# A nanobody against a PqqD family protein

The target is a PqqD family protein from Micromonosporaceae, possibly a single domain of it: MTGAAEPVYRVAPAGTAWRRAGDEIVVLDTTSSVYFGLDRSGALLWTRLVDGATSTELVAALTADTPVPAERAVADVRRFLDALLHHGLIQST

The starting binder is a nanobody (VHH): QVQLVESGGGSAQPGGSLRLSCAVSGSISNLESIGWFRQAPGKQRELVARIRRAGGSTNYADSVKGRFTISRDNGWNTVYLQSNSLKPEDSAVYYCNVRVPLVPGSLYELYWGQGTQVTVSS

The predicted pose of the binder on its target:
């Protein structure tokens, strides 16, 4: 793993619209008309995904903002990315 | 899936009251919270009040604190917004919103009603 580039995740450029609402973000999948909400932590990670981020970068951003054990942050980021991928809101390159 | 129908909007004089209702149907067993949002022309949609299922805690926008009260029935089939001491600034379309967790604490699926208009004369 250390010798290979990590996948870069990015907000899907087509079919995804979003805007900030306070500390939260509202996301619209324009193809399905389904809305998603991102709480403070999710909004933090989403903002990084707009520009593209690896899982390692997302974990670093989360732990810098929220005092959680590293193992918890890794698990939380993995779960978050898996859900976003499942719903087609992000893609990997 | 969750379906939401708002009612109780209408016109009021300054200082008057309206009670908004949101009928909630569908798969409600895993909802995290129900809230009221509003959007005035040319403005962003903003949170007015939210009530969370776990613990029953409530949150209000500063602009409505002390004037608006969110409540619900025991089954979470109806959520109310009692809107007192209305001001012209309260004029907006009011939307009921349900959050269902996809990733607790970070990602939610959102359901919206079609909205109900509140107009407070100036």
């Amino acid at each position: 793993m250390t010798g290979a580039a990590e996948p870069v995740y990015r907000v899907a450029p087509a079919g995804t619209a979003w805007r900030r609402a306070g500390d939260e973000i509202v996301v619209l999948d324009t193809t399905s008309s389904v809305y998603f909400g991102l709480d403070r932590s999710g909004a933090l990670l989403w903002t990084r995904l707009v520009d593209g981020a690896t899982s390692t970068e997302l974990v670093a951003a989360l732990t810098a903002d929220t005092p959680v054990p590293a193992e918890r942050a890794v698990a939380d980021v993995r779960r978050f990315l898996d859900a976003l991928l499942h719903h087609g809101l992000i893609q990997s390159t | 899936q969750v379906q939401l129908v708002e009612s109780g909007g209408g016109s009021a004089q300054p200082g008057g009251s309206l009670r908004l209702s949101c009928a909630v149907s569908g798969s409600i067993s895993n909802l995290e919270s129900i809230g009221w949002f509003r959007q005035a022309p040319g403005k962003q949609r903003e949170l007015v009040a939210r009530i969370r299922r776990a613990g029953g805690s409530t949150n209000y926008a500063d602009s409505v604190k002390g004037r608006f009260t969110i409540s619900r029935d025991n089954g979470w089939n109806t959520v109310y917004l009692q809107s007192n001491s209305l001001k012209p600034e309260d004029s907006a379309v009011y939307y009921c919103n349900v959050r269902v967790p996809l990733v607790p604490g970070s990602l939610y699926e959102l359901y919206w009603g079609q909205g109900t208009q509140v107009t407070v004369s100036s």

The site includes a target strand, V34 to L38, the adjoining loop residue D39, a helix bearing F80, L84 and H87, and the acidic E24 on another strand. The binder lays its CDR3 loop along the first strand through backbone hydrogen bonds, while its R50 and R99 form salt bridges to target E24. Numbering runs sequentially along each chain and follows no antibody scheme.

All structures and binding outcomes here are computed, and none has been measured.

## CDR3 along the strand and helix

What happens when the binder takes L102->N and L110->I, both in CDR3?

Prediction: The candidate underperforms the starting design in silico, and neither substitution is kept. L102 rests against target F36 and H87, whereas N102 only hydrogen-bonds to H87. I110 preserves the backbone bond to target Y35 but no longer reaches target V26, and the binder's R50 loses its salt bridge. Putting a polar amide beside an aromatic ring may account for part of the decline.

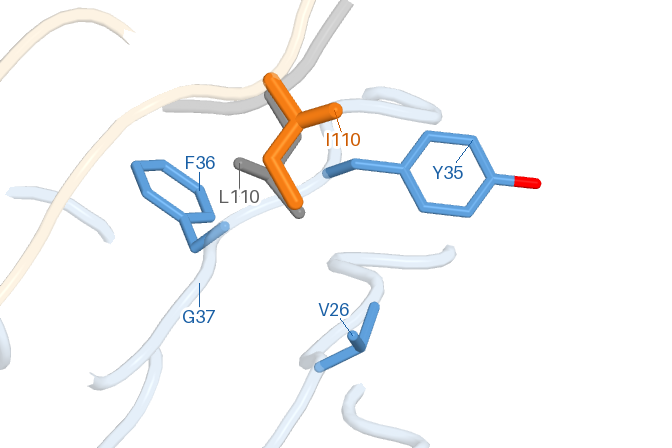
L110->I is shown with target V26, Y35, F36 and G37, the old side chain in gray, the new one in orange and target residues in blue. Only one of the repeated predictions is pictured each time, with dashes for its possible hydrogen bonds; the text follows the consensus of the predictions, so the two can differ.

How does L102->F fare together with S106->K, also in CDR3?

Prediction: Predicted affinity is about level, so the starting design remains the running best. F102 touches target F36 and H87, as leucine does. K106 retains serine's backbone bond to target D39, reaches target G42, L45 and L62, and forms a salt bridge with target D76. The cost of immobilizing a flexible lysine may offset these additions.

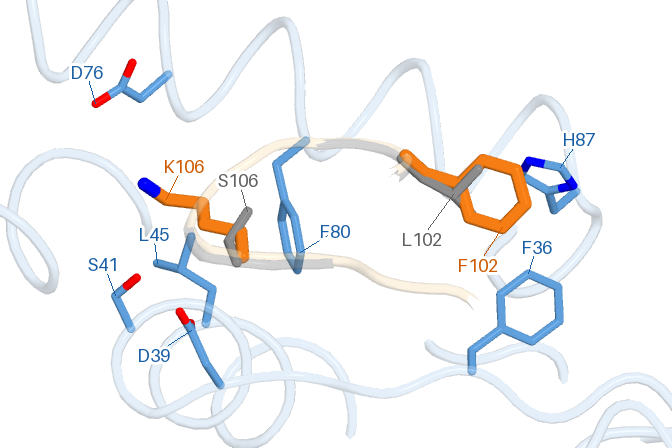
S106->K and L102->F appear with target F36, D39, L45, D76, F80 and H87.

What about two changes of isomer, L31->I in CDR1 and L102->I?

Prediction: Predicted binding is stronger, and both substitutions enter the running best. Binder residue 31 has no lasting contact with the target in either form, and I102 meets the same target F36 and H87 as leucine. The contacts do not explain the gain, though isoleucine's branch near the backbone might steady a loop.

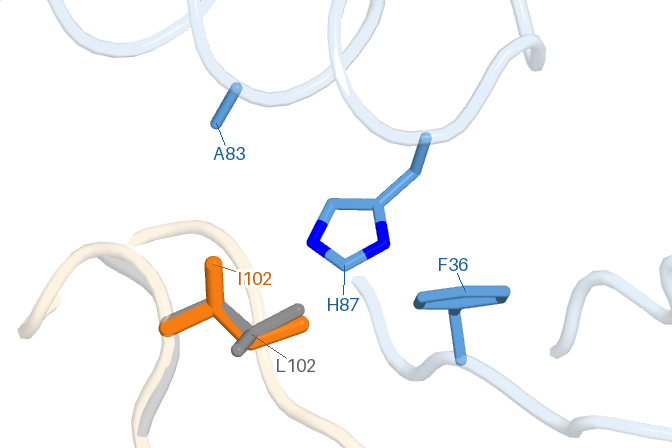
L102->I is drawn beside target F36, A83 and H87.

## CDR2 and the CDR3 loop

What follows from R50->D in CDR2 with G105->N in CDR3?

Prediction: Predicted affinity falls, and the running best stands. The salt bridge from R50 to target E24 disappears, and aspartate brings a like charge toward that acid. G105 makes a backbone hydrogen bond to target S41, whereas N105 merely grazes target D39. Either loss could matter.

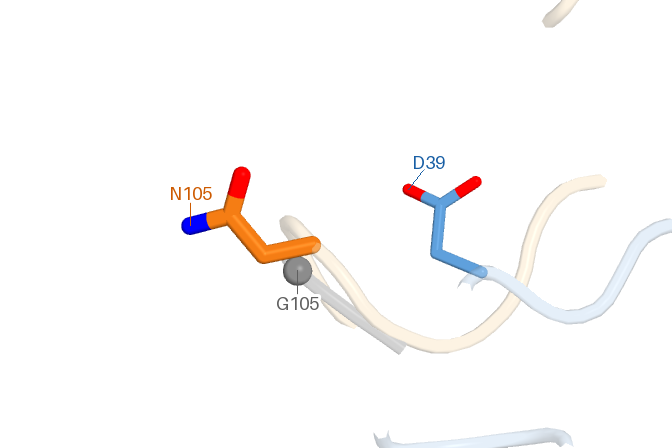
G105->N is shown near target D39.

Suppose the binder takes R50->W and I102->L instead?

Prediction: This pair is computed to be unfavorable and is set aside. Tryptophan only brushes target E24 and has no charge to replace arginine's salt bridge. L102 keeps target F36 and H87 as neighbors, and the binder's F37 gains contact with target V26. The missing charge pair is the visible loss, but giving up isoleucine may also contribute.

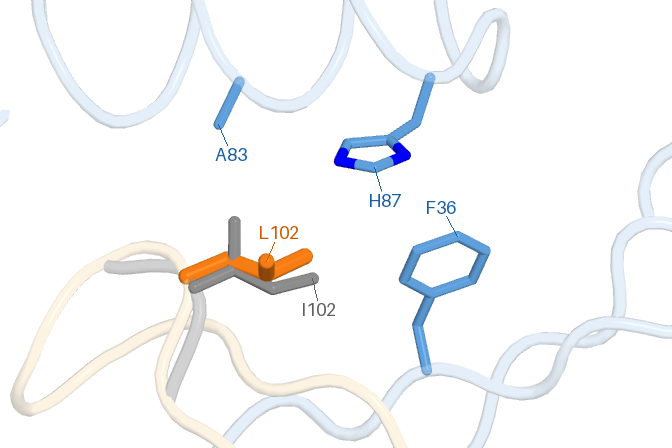
I102->L appears with target F36, A83 and H87.

## The center of CDR3

What do L107->S and L110->D do to the complex?

Prediction: They are predicted to destabilize it severely, and both are dropped. L107 sits among target F36, L38, F80 and L84, while L110 covers target V26 and the strand from Y35 to G37. The candidate has no reliable modelled placement, so its contacts cannot be read. A small, polar serine plausibly suits that hydrophobic pocket poorly, though this pair cannot apportion the loss.

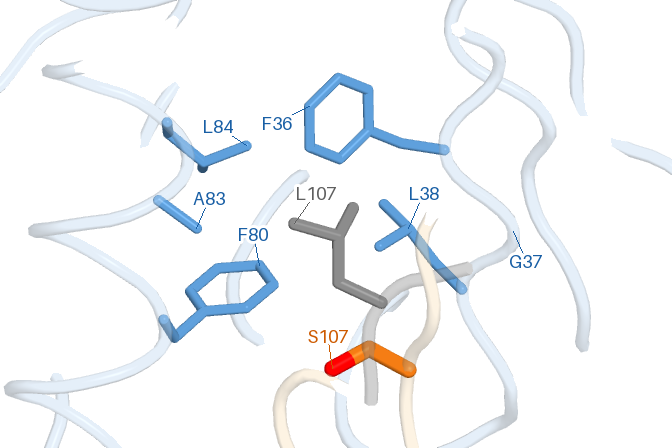
L107->S is drawn with target F36, L38, F80, A83 and L84.

How do the shorter side chains of Y108->N and E109->D compare?

Prediction: Predicted binding is weaker, leaving the running best unchanged. N108 keeps the backbone bond to target G37 and adds hydrogen bonds to target G37 and D39, but the ring that lay against D39 is gone. D109 loses glutamate's contact with target V34 and scarcely reaches target F36. The binder's I102 also parts from target H87. The new polar bonds apparently do not repay the lost packing.

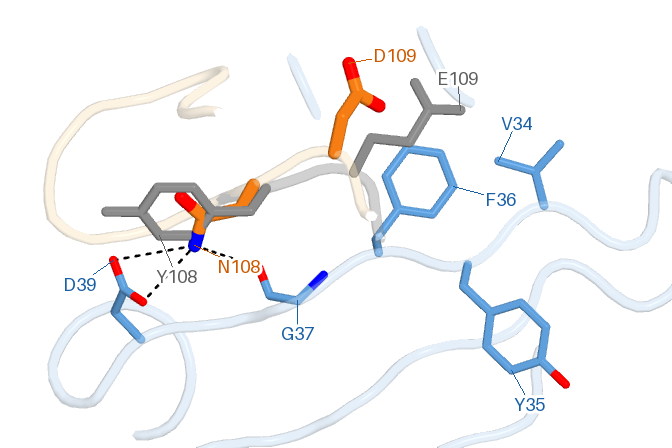
Y108->N and E109->D are shown with target V34, F36, G37 and D39.

What of the conservative pair S106->T and Y108->F?

Prediction: The candidate roughly ties the running best in silico and is not adopted. T106, like serine, bonds to the backbone of target D39 and touches target F80. F108 reproduces tyrosine's contacts with target G37 and D39, suggesting that the hydroxyl is dispensable here. Elsewhere, binder Q44 leaves target R19 and binder L107 leaves target F80, with little net effect.

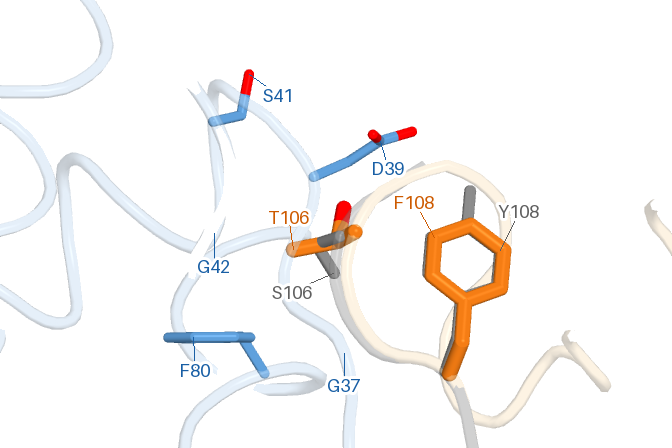
S106->T and Y108->F appear beside target G37, D39 and F80.

What if the aromatic ring moves along the loop, through L107->W and Y108->L?

Prediction: Predicted affinity falls sharply, and neither substitution is retained. Before the change, L107 occupies the pocket beside target F36 and L38, and Y108 lies against target D39. Afterward, the binder cannot be placed with confidence. Tryptophan may be too bulky for the pocket, leucine may be a poor substitute for a flat ring, or both.

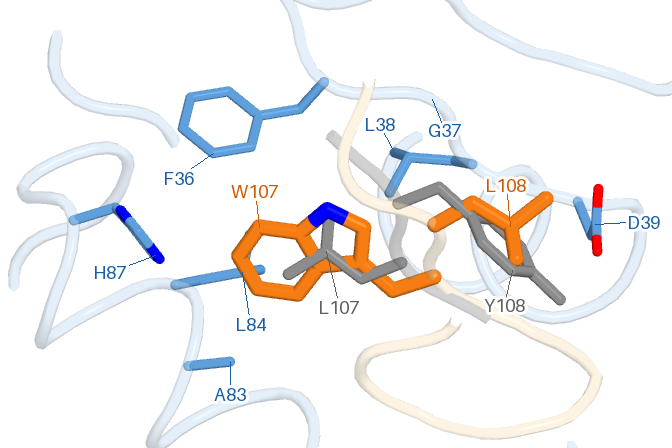
L107->W and Y108->L are drawn with target F36, L38, D39 and L84.

Where do R50->Q and L107->M leave the binder?

Prediction: It underperforms the running best in silico, so both are discarded. Neutral glutamine makes no persistent target contact in place of the salt bridge to target E24. Methionine still touches target F36, L38 and L84 but misses target F80, and binder Q44 loses target R19. With charge pairing and packing both reduced, methionine cannot be judged alone.

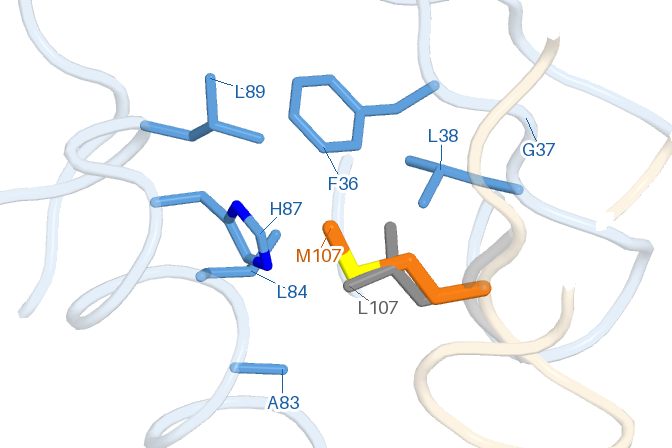
L107->M is shown among target F36, L38, A83 and L84.

What comes of L107->F with the charge reversal E109->R?

Prediction: The pair is computed to be favorable and becomes part of the running best. F107 keeps leucine's neighbors and extends to target A83, H87 and L89. R109 lies against target V34, as glutamate does, while binder Q44 loses target R19. Fuller occupation of the pocket could help, as could positive charge near a site with acidic residues.

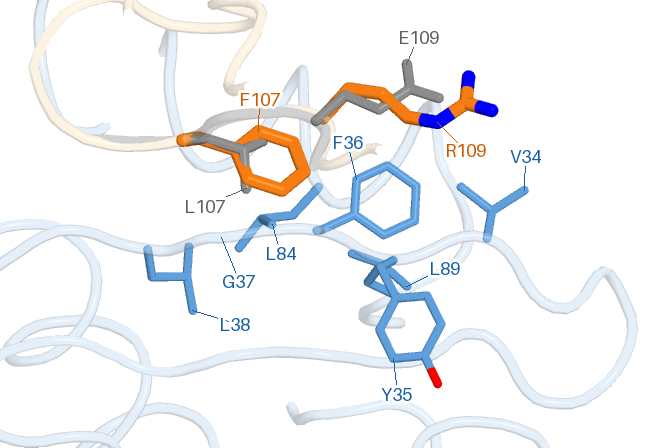
L107->F and E109->R appear with target V34, F36, L38, L84 and L89.

And if F107->L restores leucine, alongside I28->L in CDR1?

Prediction: Predicted binding hardly changes, and the running best keeps I28 and F107. Binder residue 28 has no regular target contact either way. L107 gives up target A83, H87 and L89 but holds F36, L38, F80 and L84. This cautions against crediting phenylalanine alone for the previous gain, to which R109 may have contributed.

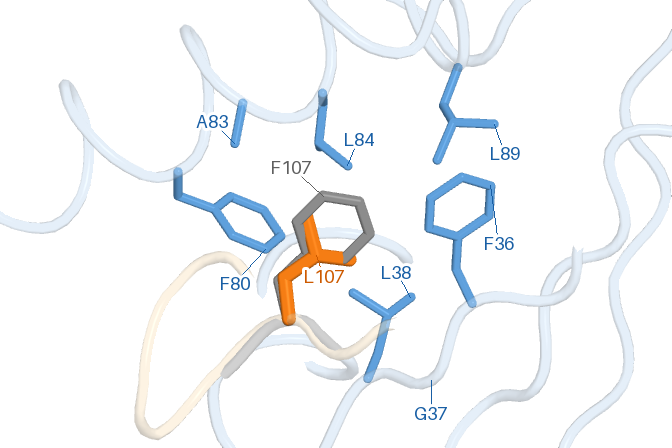
F107->L is drawn among target F36, L38, F80, A83, L84 and L89.

## The strand pairing and its flanks

What is the effect of S106->G with L110->D?

Prediction: The candidate outperforms the running best in silico and replaces it, carrying both substitutions forward. G106 loses contact with target F80 but adds backbone hydrogen bonding to target D39. D110 stays paired with target Y35 and touches F36, while leaving V26 and G37. Binder Y108 now hydrogen-bonds to target D39, and binder R109 to the backbone of target Y35. Binder Q44 meets target R20, although G105 loses its bond to target S41.

Glycine's flexibility may let the loop settle more closely along the strand. Since aspartate is tolerated here, L107->S becomes the likelier cause of the large drop when it accompanied L110->D.

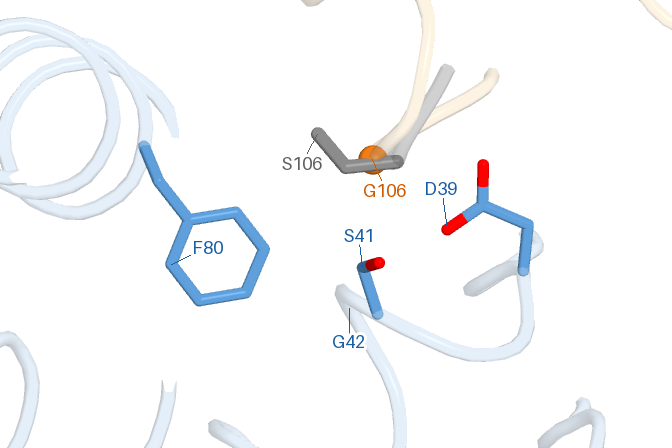
S106->G is shown with target D39, S41, G42 and F80.

How does the binder respond to R50->N and Y108->A?

Prediction: Predicted binding is much weaker, and the running best is unchanged. N50 forms no stable contact to replace the salt bridge with target E24. A108 retains the backbone bond to target G37 but loses tyrosine's packing on target G37 and D39 and its hydrogen bond to D39. Backbone pairing appears insufficient when both side chains are cut back.

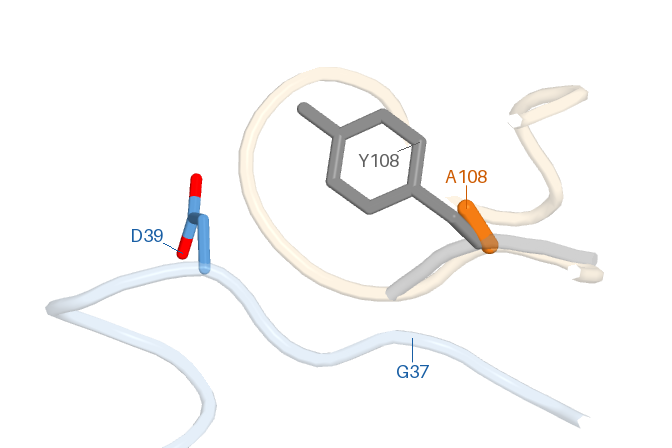
Y108->A appears beside target G37 and D39.

What happens with leucine at two positions, I102->L and F107->L?

Prediction: The substitutions are predicted to destabilize the complex and are not kept. L102 still touches target F36 and H87, while L107 loses target H87 and L89. Because F107->L made little difference in its earlier pairing, suspicion falls on position 102, or on leaving target H87 less well covered by the two together.

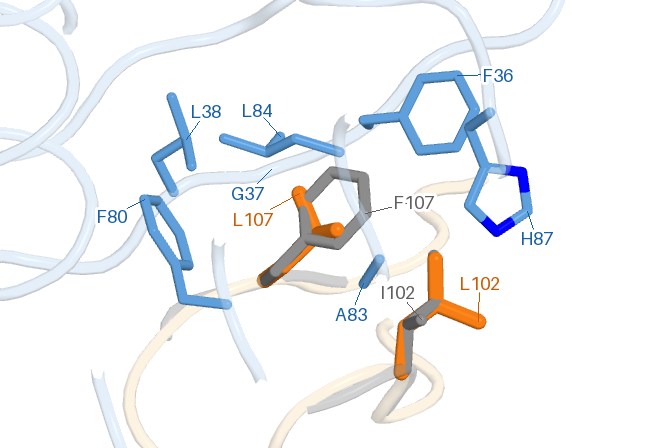
F107->L and I102->L are drawn with target F36, L38, F80, L84 and H87.

What do the longer side chains of G105->R and D110->E bring?

Prediction: Predicted affinity drops steeply, and both are rejected. R105, like glycine, only skims target D39 and S41. E110 keeps aspartate's contacts with target Y35 and F36 and adds G37, while binder Q44 loses target R20. These small shifts do not explain so large a fall. The loop may need a backbone shape at 105 that glycine adopts most easily.

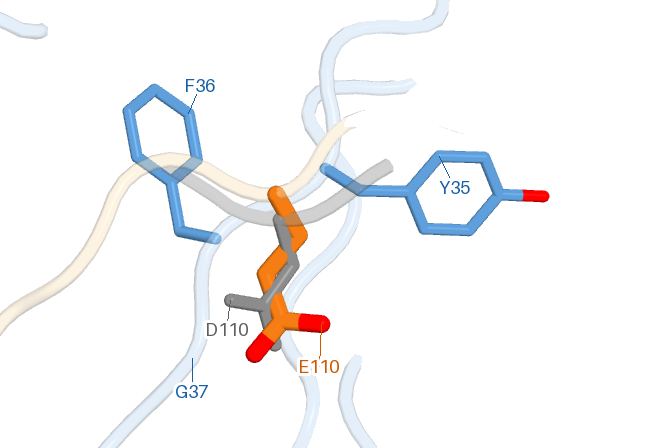
D110->E is shown with target Y35, F36 and G37.

## The whole interface

The overall best design carries L31->I, L102->I, S106->G, L107->F, E109->R and L110->D. It far outperforms the starting design in silico, and its interface is modelled with confidence.

Its sequence is: QVQLVESGGGSAQPGGSLRLSCAVSGSISNIESIGWFRQAPGKQRELVARIRRAGGSTNYADSVKGRFTISRDNGWNTVYLQSNSLKPEDSAVYYCNVRVPIVPGGFYRDYWGQGTQVTVSS

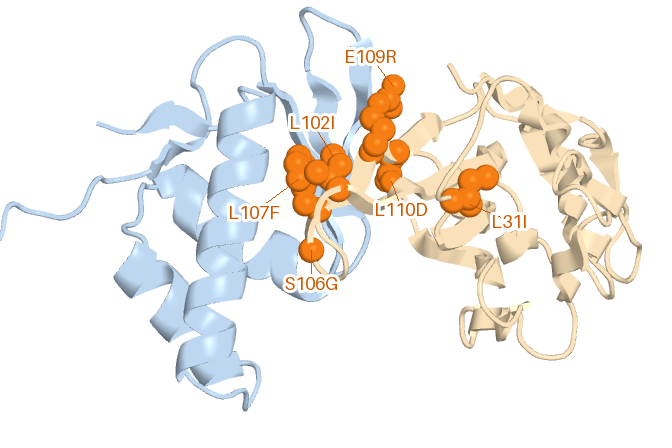
The final complex shows the target in pale blue, the binder in pale orange and the side chains that differ from the start as orange spheres.

What does this target want from a binder? Every substitution came paired, so preferences at single positions are inferences. The predictions favor a CDR3 whose backbone at 106, 108 and 110 bonds to target D39, G37 and Y35. They favor phenylalanine or leucine at 107 in the hydrophobic pocket between strand and helix, isoleucine at 102 against target F36 and H87, and an aromatic ring at 108 over target D39.

Around that core, the predictions favor arginine at binder position 50 for target E24, which R99 also engages, arginine at 109 beside target V34, and glycine at 105. Position 106 accepts varied side chains, with glycine there and aspartate at 110 favored as a pair.

The predictions argue against replacing R50, placing serine or tryptophan at 107, removing the ring at 108, or combining R105 with E110. Extra contacts alone are no assurance of stronger predicted binding.